Tuning a minibinder against lumazine synthase

The surface this binder covers is made of several helices, a strand and neighboring loops, with nonpolar side chains set among polar and charged ones. It belongs to 6,7-dimethyl-8-ribityllumazine synthase from Gammaproteobacteria, an enzyme of riboflavin biosynthesis. All structures and binding effects described here are computed, not measured.

Target sequence: MSKSSLPSSKDQRIAFIQASWHQDILQEGKDSFIEEMTKLGYSADQVDLYQLPGAFEIPLKCKTLAATGKYSLLIASGFVVDGGIYRHEFVAEAVISGLMNVQLQTQTPILSMVLTPKKYDGSTKDNEFFLNHFRIKGKEIAEACHSLLATANHQQML

Starting 64-residue minibinder: MIKNFSELLEFISEAMLEFIKNIEEDDYLEIPFYFKGENEKEYQKYVLILDYDEGAYLYSIKKV

The predicted pose of the binder on its target:
């Protein structure tokens, strides 16, 4: 009588790290991610939530969390609207470069939902657009997360 | 040919770092690769998807 002798992706832990600005939009993405992960057979209890002041602090936090050895995968989430000092593409490049270098250094997969929109004016119309956009990205990131976890050869008990 | 998960993460990271160097409006790229997990008998075909959308750099992998 051997009911489940092999570890599965459902025993893995995931860190979800998000910035603090525009919490209503970020919450929609997080909720969508967790909902889709649940449909894929994971438990919400497998996801640890971390809150940071800003998006530029996320790569360092990811490095710290990867070093704990607790997480099979990290999710970075943010919505960055600068005051017009820096172009959005420079912010996006800086964040993703930091995340990919941490991924290389730690060998822990990192997925990003850090958006740096070209246009955002805070109107109801823009808010509704980005709420829906984050809902879509949350589902896509959950699918990507599942694909990576299913591909990983260290789904064995750790 | 990608032999293990460590090489897969290196491939993904290096592909994304190269992708950002060639920034164009809302860019999208699919890169096919073969990967054999330690418990698999044969290499399987995958695609790495790189996407730049609304200021977000995203990646995913998909088995073909």
């Amino acid at each position: 009588m051997s009911k489940s002798s092999l570890p599965s992706s459902k025993d893995q832990r995931i860190a979800f790290i998000q910035a603090s600005w525009h919490q209503d939009i970020l919450q929609e993405g997080k909720d969508s991610f967790i909902e889709e992960m649940t449909k894929l057979g994971y438990s919400a209890d497998q996801v640890d939530l971390y809150q940071l002041p800003g998006a530029f602090e996320i790569p360092l936090k990811c490095k710290t969390l990867a070093a704990t050895g607790k997480y099979s995968l990290l999710i970075a989430s943010g919505f960055v609207v600068d005051g017009g000092i820096y172009r959005h593409e420079f912010v996006a490049e800086a964040v993703i470069s930091g995340l990919m270098n941490v991924q290389l250094q730690t060998q822990t997969p990192i997925l990003s939902m850090v958006l740096t929109p070209k246009k955002y004016d805070g109107s109801t119309k823009d808010n509704e657009f980005f709420l829906n956009h984050f809902r879509i990205k949350g589902k896509e990131i959950a699918e990507a997360c599942h694909s990576l976890l299913a591909t990983a050869n260290h789904q064995q008990m750790l | 040919m990608i032999k293990n998960f460590s090489e897969l993460l290196e491939f993904i990271s290096e592909a994304m770092l190269e992708f950002i160097k060639n920034i164009e409006e809302d860019d999208y790229l699919e890169i096919p690769f073969y990967f054999k997990g330690e418990n698999e008998k044969e290499y399987q075909k995958y695609v790495l998807i790189l996407d730049y959308d609304e200021g977000a750099y995203l990646y995913s992998i998909k088995k073909v």

In the starting model, the binder's first helix lies against target M100, Q103 and L104, while its third strand runs from target L115 toward L148 and T151. This design is the initial baseline. Each variant mutates the baseline binder and replaces it only if predicted to bind better.

The first variant is L9F+Y52F. In the helix, L9 rests against target Q103, Q107, T108 and P109, while Y52 in the second strand grazes target H88. The variant is expected to be a much weaker binder. No reliable bound structure emerges, so the new contacts are unknown. A rigid aromatic ring may fit poorly where leucine sits, although the loss of the tyrosine hydroxyl could also matter.

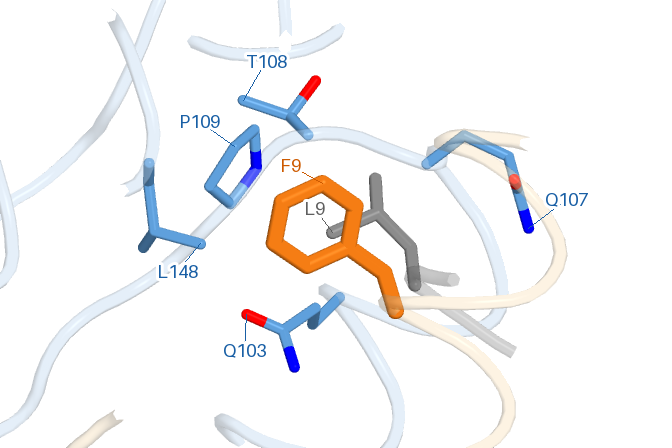
L9F beside target Q103, Q107, T108 and P109, with the old side chain in gray, the new one in orange and target residues in blue. Dashes in these pictures mark polar contacts in a single prediction; the text counts only contacts that most of the models share.

E10Q+S13D changes two helix residues that touch target L104. Binder S13 also contacts target M100 and hydrogen-bonds to target Q103. The pair is computed to be strongly unfavorable. Q10 keeps its contact and D13 keeps the hydrogen bond, but D13 no longer touches target L104, and binder Y59 loses its packing against target I110. A likely cost is placing a charged carboxylate in largely nonpolar surroundings.

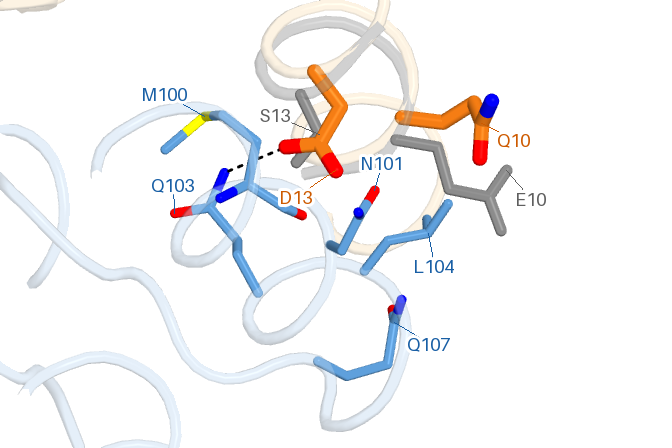
E10Q+S13D with target M100, Q103 and L104.

In L8H+A56L, the helix residue L8 only brushes target T151, and A56 in the third strand sits against target L115. A much weaker binder is expected, and its position on the target is uncertain. Leucine may be too large for the alanine's space, or histidine may disturb the binder's own packing.

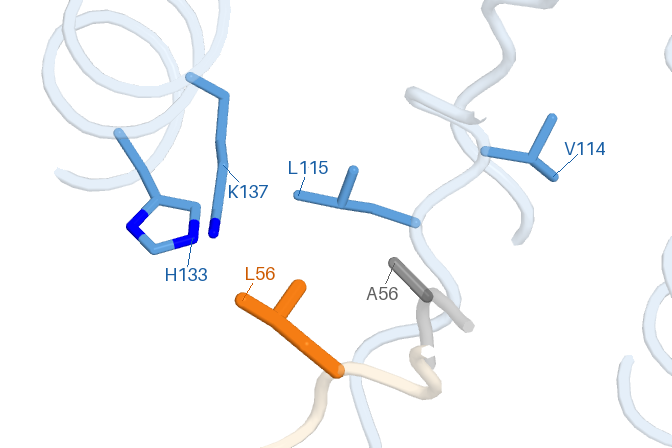
A56L with target V114, L115, H133 and K137.

D53K+A56L+Y59E combines the same alanine mutation, beside target L115, with two others. Binder D53 forms a salt bridge with target K137. Binder Y59 nestles among target M100, I110, L111 and L148, hydrogen-bonding to the target at Q103 and the I110 backbone. The combination is computed to be highly unfavorable and yields no dependable complex. Lysine would face a like charge, and glutamate would put a charge where an aromatic ring was, so any of the three mutations could contribute.

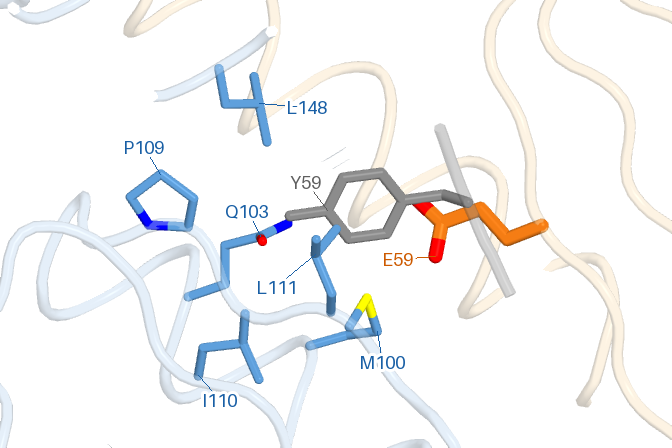
Y59E among target M100, Q103, I110, L111 and L148.

L9F+F35Q+E38V revisits the leucine beside target Q103 and P109. F35, in the binder's first strand, leans on target T151, while its loop residue E38 has no lasting target contact. This variant is expected to bind much more weakly, and it cannot be placed with confidence. Both variants containing L9F fare poorly, which casts suspicion on the ring without isolating it.

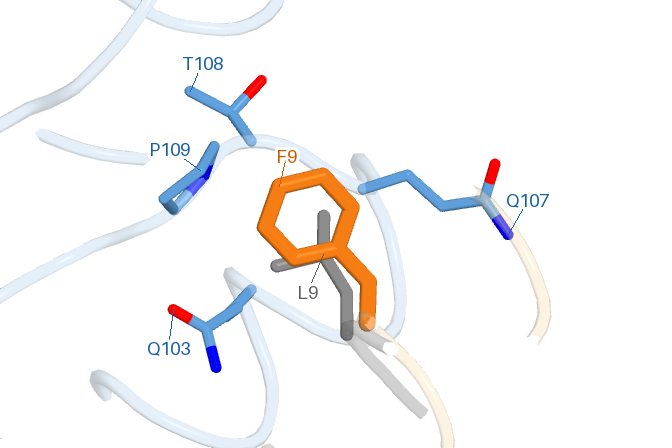
L9F with target Q103, Q107, T108 and P109.

S60P+I61Y alters the third strand. S60 touches target A144, and I61 lies against target L148 and T151 with a backbone hydrogen bond to target S147. The computed effect is strongly unfavorable, with no trustworthy binding geometry. Proline lacks a backbone NH and probably distorts the strand, while tyrosine may crowd the target helix.

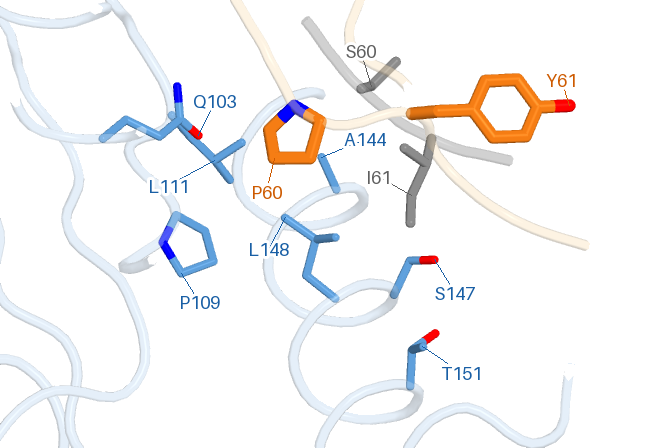
S60P+I61Y with target A144, S147, L148 and T151.

L9R+E10K+I12S falls entirely in the helix. L9 contacts the target's Q107 to P109 loop, E10 meets target L104, and I12 lightly touches target Q103 and L148. The result is expected to be a far weaker binder, with no settled placement. Trading leucine and isoleucine for charged and polar side chains plausibly undermines the helix's hydrophobic face.

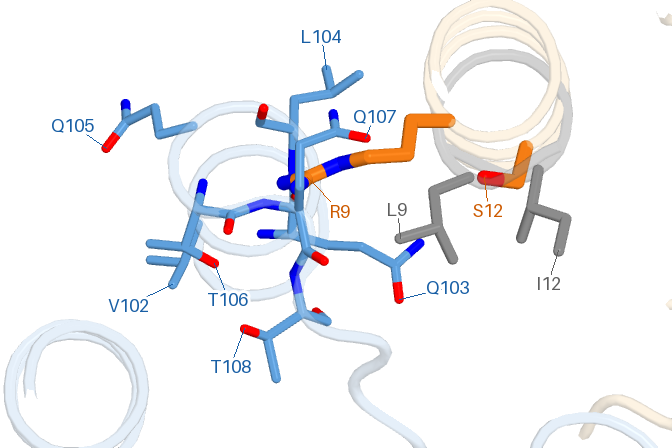
L9R+I12S laid onto the baseline's pose, near target Q103, L104, Q107 and T108.

F5V+E10D+Y59R replaces F5, which rests on target P109, T151 and A152, along with E10 beside target L104 and Y59 between target M100 and L148. These mutations are computed to be very unfavorable. The binder shifts, and none of the new residues holds a steady target contact. Binder G55, A56 and Y57 also lose their respective contacts with target T116, L115 and I96. This suggests that one or both of the replaced aromatic rings help seat the whole binder.

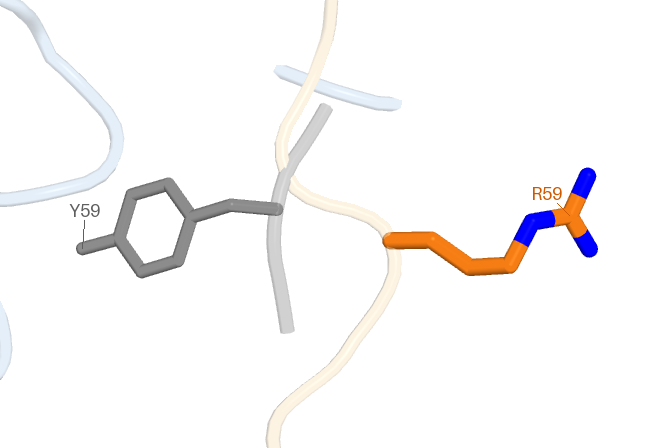
Y59R, with the baseline binder laid onto the variant's pose.

F35Y+Y57A+S60N changes three strand residues: F35 against target T151, Y57 against target A92 and I96, and S60 against target A144. The variant is expected to be a stronger binder, and all three mutations enter the baseline. Y35 keeps its contact, and the smaller A57 still reaches target I96. N60 stays against target A144 and adds a hydrogen bond to target S147. That bond from the longer amide side chain could explain the gain, as could reduced bulk at position 57, but the effects are not separated.

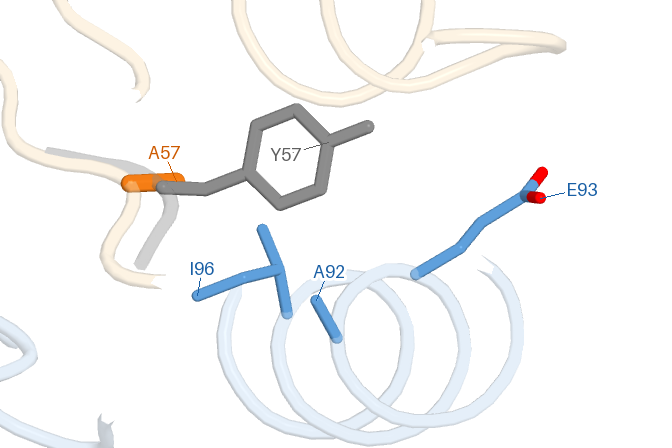
Y57A with target A92, E93 and I96.

K21L+D53G modifies this new baseline at K21, a loop residue that skims target E93, and at D53, the salt-bridge partner of target K137. Binding is expected to be much weaker, and no reliable complex is found. Glycine removes the charge pairing and makes the backbone more flexible, which seems a likelier cause than the change at the peripheral lysine.

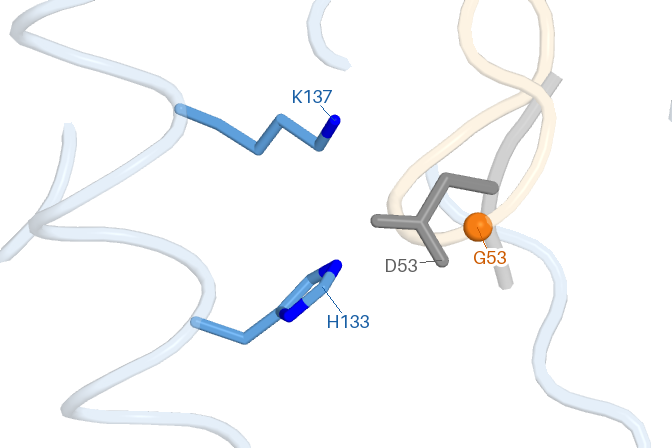
D53G laid onto the baseline's pose, beside target H133 and K137.

In I20H+G55H, the helix residue I20 contacts target E93 and I96, and the loop residue G55 makes a backbone hydrogen bond to target T116. The pair is computed to be unfavorable. H20 keeps the same neighbors, whereas H55 lies against target T116 and P117 without the hydrogen bond. Glycine may permit a backbone shape that a residue with a side chain adopts less easily.

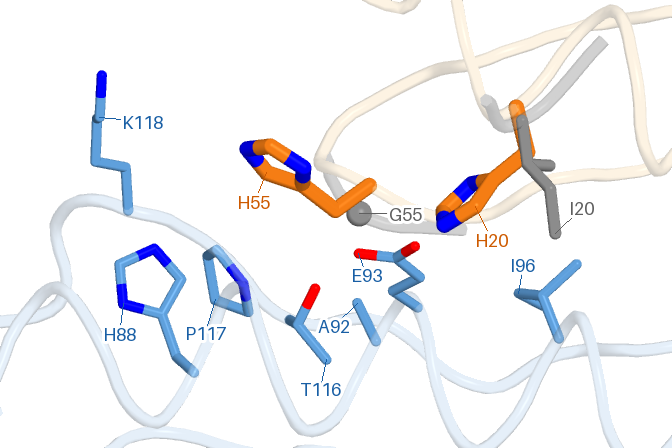
I20H+G55H with target E93, I96, T116 and P117.

F5L+L58N+I61A replaces three nonpolar residues. In the baseline, F5 touches target P109 and A152, L58 touches target E140 and I141, and I61 engages target S147, L148 and T151. A weaker binder is expected. L5 retains only target A152, and N58 and A61 make just glancing contacts. Smaller or more polar side chains apparently cover this surface less well.

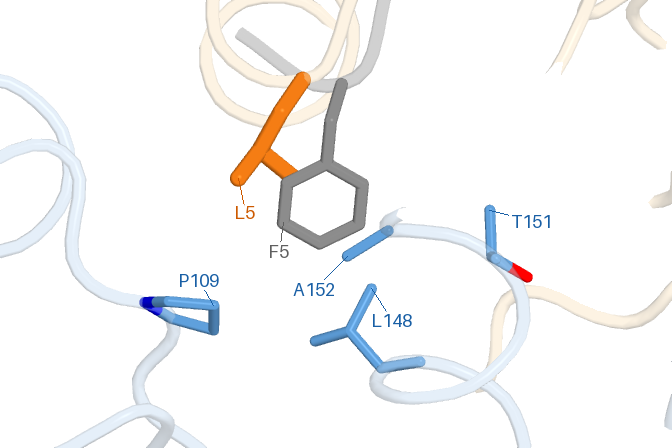
F5L with target P109, L148, T151 and A152.

Y35F+Y46F+E54D makes three conservative exchanges. Binder Y35 rests on target T151, which binder Y46 only grazes, and E54 in the loop contacts target H133. The change is computed to be roughly neutral, so the baseline stays. The phenylalanines make the same contacts as the tyrosines, and D54 adds target F129. Binder F5 and A56 also gain target Q155 and K137, respectively. Extra contacts therefore need not improve a prediction, and the hydroxyl at position 35 appears dispensable.

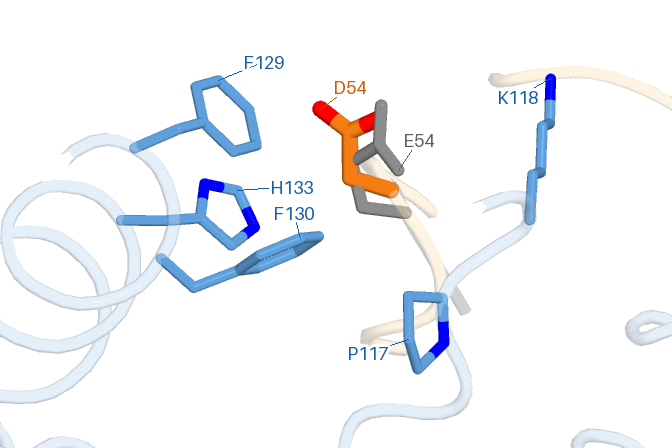
E54D with target F129, F130 and H133.

L17M+L58M exchanges two leucines, L17 in the helix against target S97 and M100, and L58 in the third strand against target E140 and I141. The pair is computed to be favorable, and both mutations join the baseline. M17 keeps its partners, while M58 additionally reaches target K137. Binder M16 gains target I96 and binder I20 gains target A92, although binder Y59 stops packing against target I110 and binder E24 approaches the like-charged target E89. Methionine's longer, flexible chain may follow the surface more closely, but neither mutation can be credited alone.

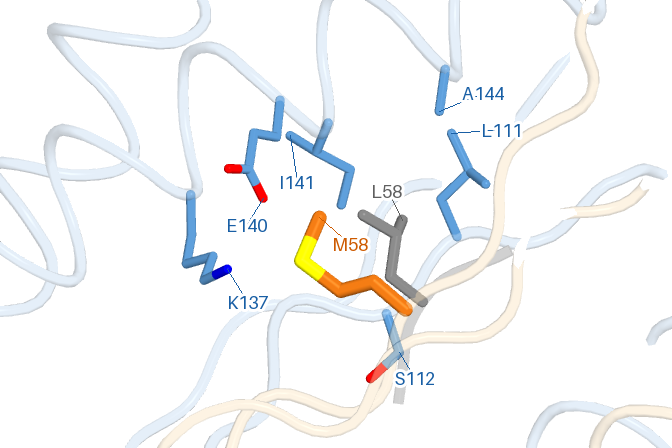
L58M with target K137, E140 and I141.

Y35D+Y46R changes the two tyrosines near target T151, where Y35 makes steady contact and Y46 very little. The variant is expected to be a much weaker binder, with no convincing bound arrangement. Such modest contacts hardly explain so large an effect. Since phenylalanines are tolerated at both positions, the rings may support the binder's own fold.

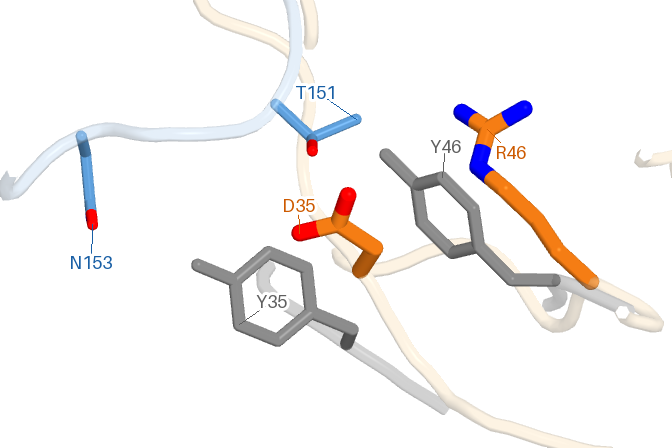
Y35D+Y46R laid onto the baseline's pose, near target T151 and N153.

E54V+A56K replaces E54, now against target F129 and H133, and A56, against target L115 and K137. Together they are computed to be strongly unfavorable. V54 adds target F130, and K56 hydrogen-bonds to target H133 but sits close to the positive charge of target K137. Binder G55 gains a hydrogen bond to target T116, while binder Y52 and D53 lose theirs to target T116 and H133. Repulsion may contribute, and crowding at position 56 would also fit the A56L variants.

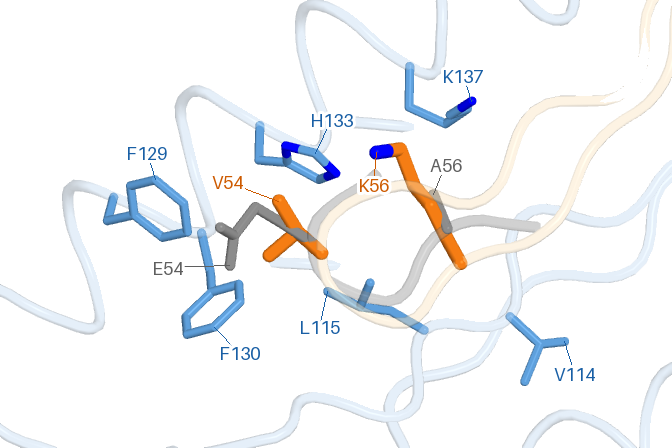
E54V+A56K with target L115, F129, F130, H133 and K137.

The best design overall carries L17M+F35Y+Y57A+L58M+S60N. It is expected to be a much stronger binder than the starting design, and its interface is predicted with confidence.

Final sequence: MIKNFSELLEFISEAMMEFIKNIEEDDYLEIPFYYKGENEKEYQKYVLILDYDEGAAMYNIKKV

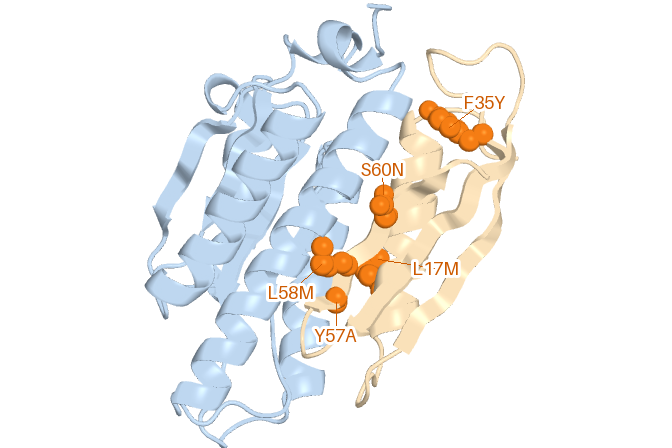
The final complex, with the target in pale blue, the binder in pale orange and the side chains that differ from the start as orange spheres.

Because mutations always come in groups here, preferences at single positions are inferences. Along the binder's helix, the predictions favor a mostly nonpolar face: aromatic F5 and aliphatic L9 beside target P109, and M16, M17 and I20 across the target helix from A92 to M100. Small, neutral S13 supplies a hydrogen bond to target Q103.

In the binder's third strand, they favor Y59, whose ring meets nonpolar side chains while its hydroxyl can hydrogen-bond. Around it belong hydrophobic M58 and I61, a polar N60 that reaches target S147, and a small residue at 56, with alanine sufficient at 57. Just before that strand, acidic D53 pairs with target K137, and G55 bonds to the backbone of target T116. Either tyrosine or phenylalanine appears to serve at binder positions 35 and 46.

The predictions argue against putting charges on the nonpolar contact surface, placing lysine near target K137, adding bulk at binder positions 55 and 56, introducing proline into the third strand, and trimming the hydrophobic side chains at 5, 58 and 61 together.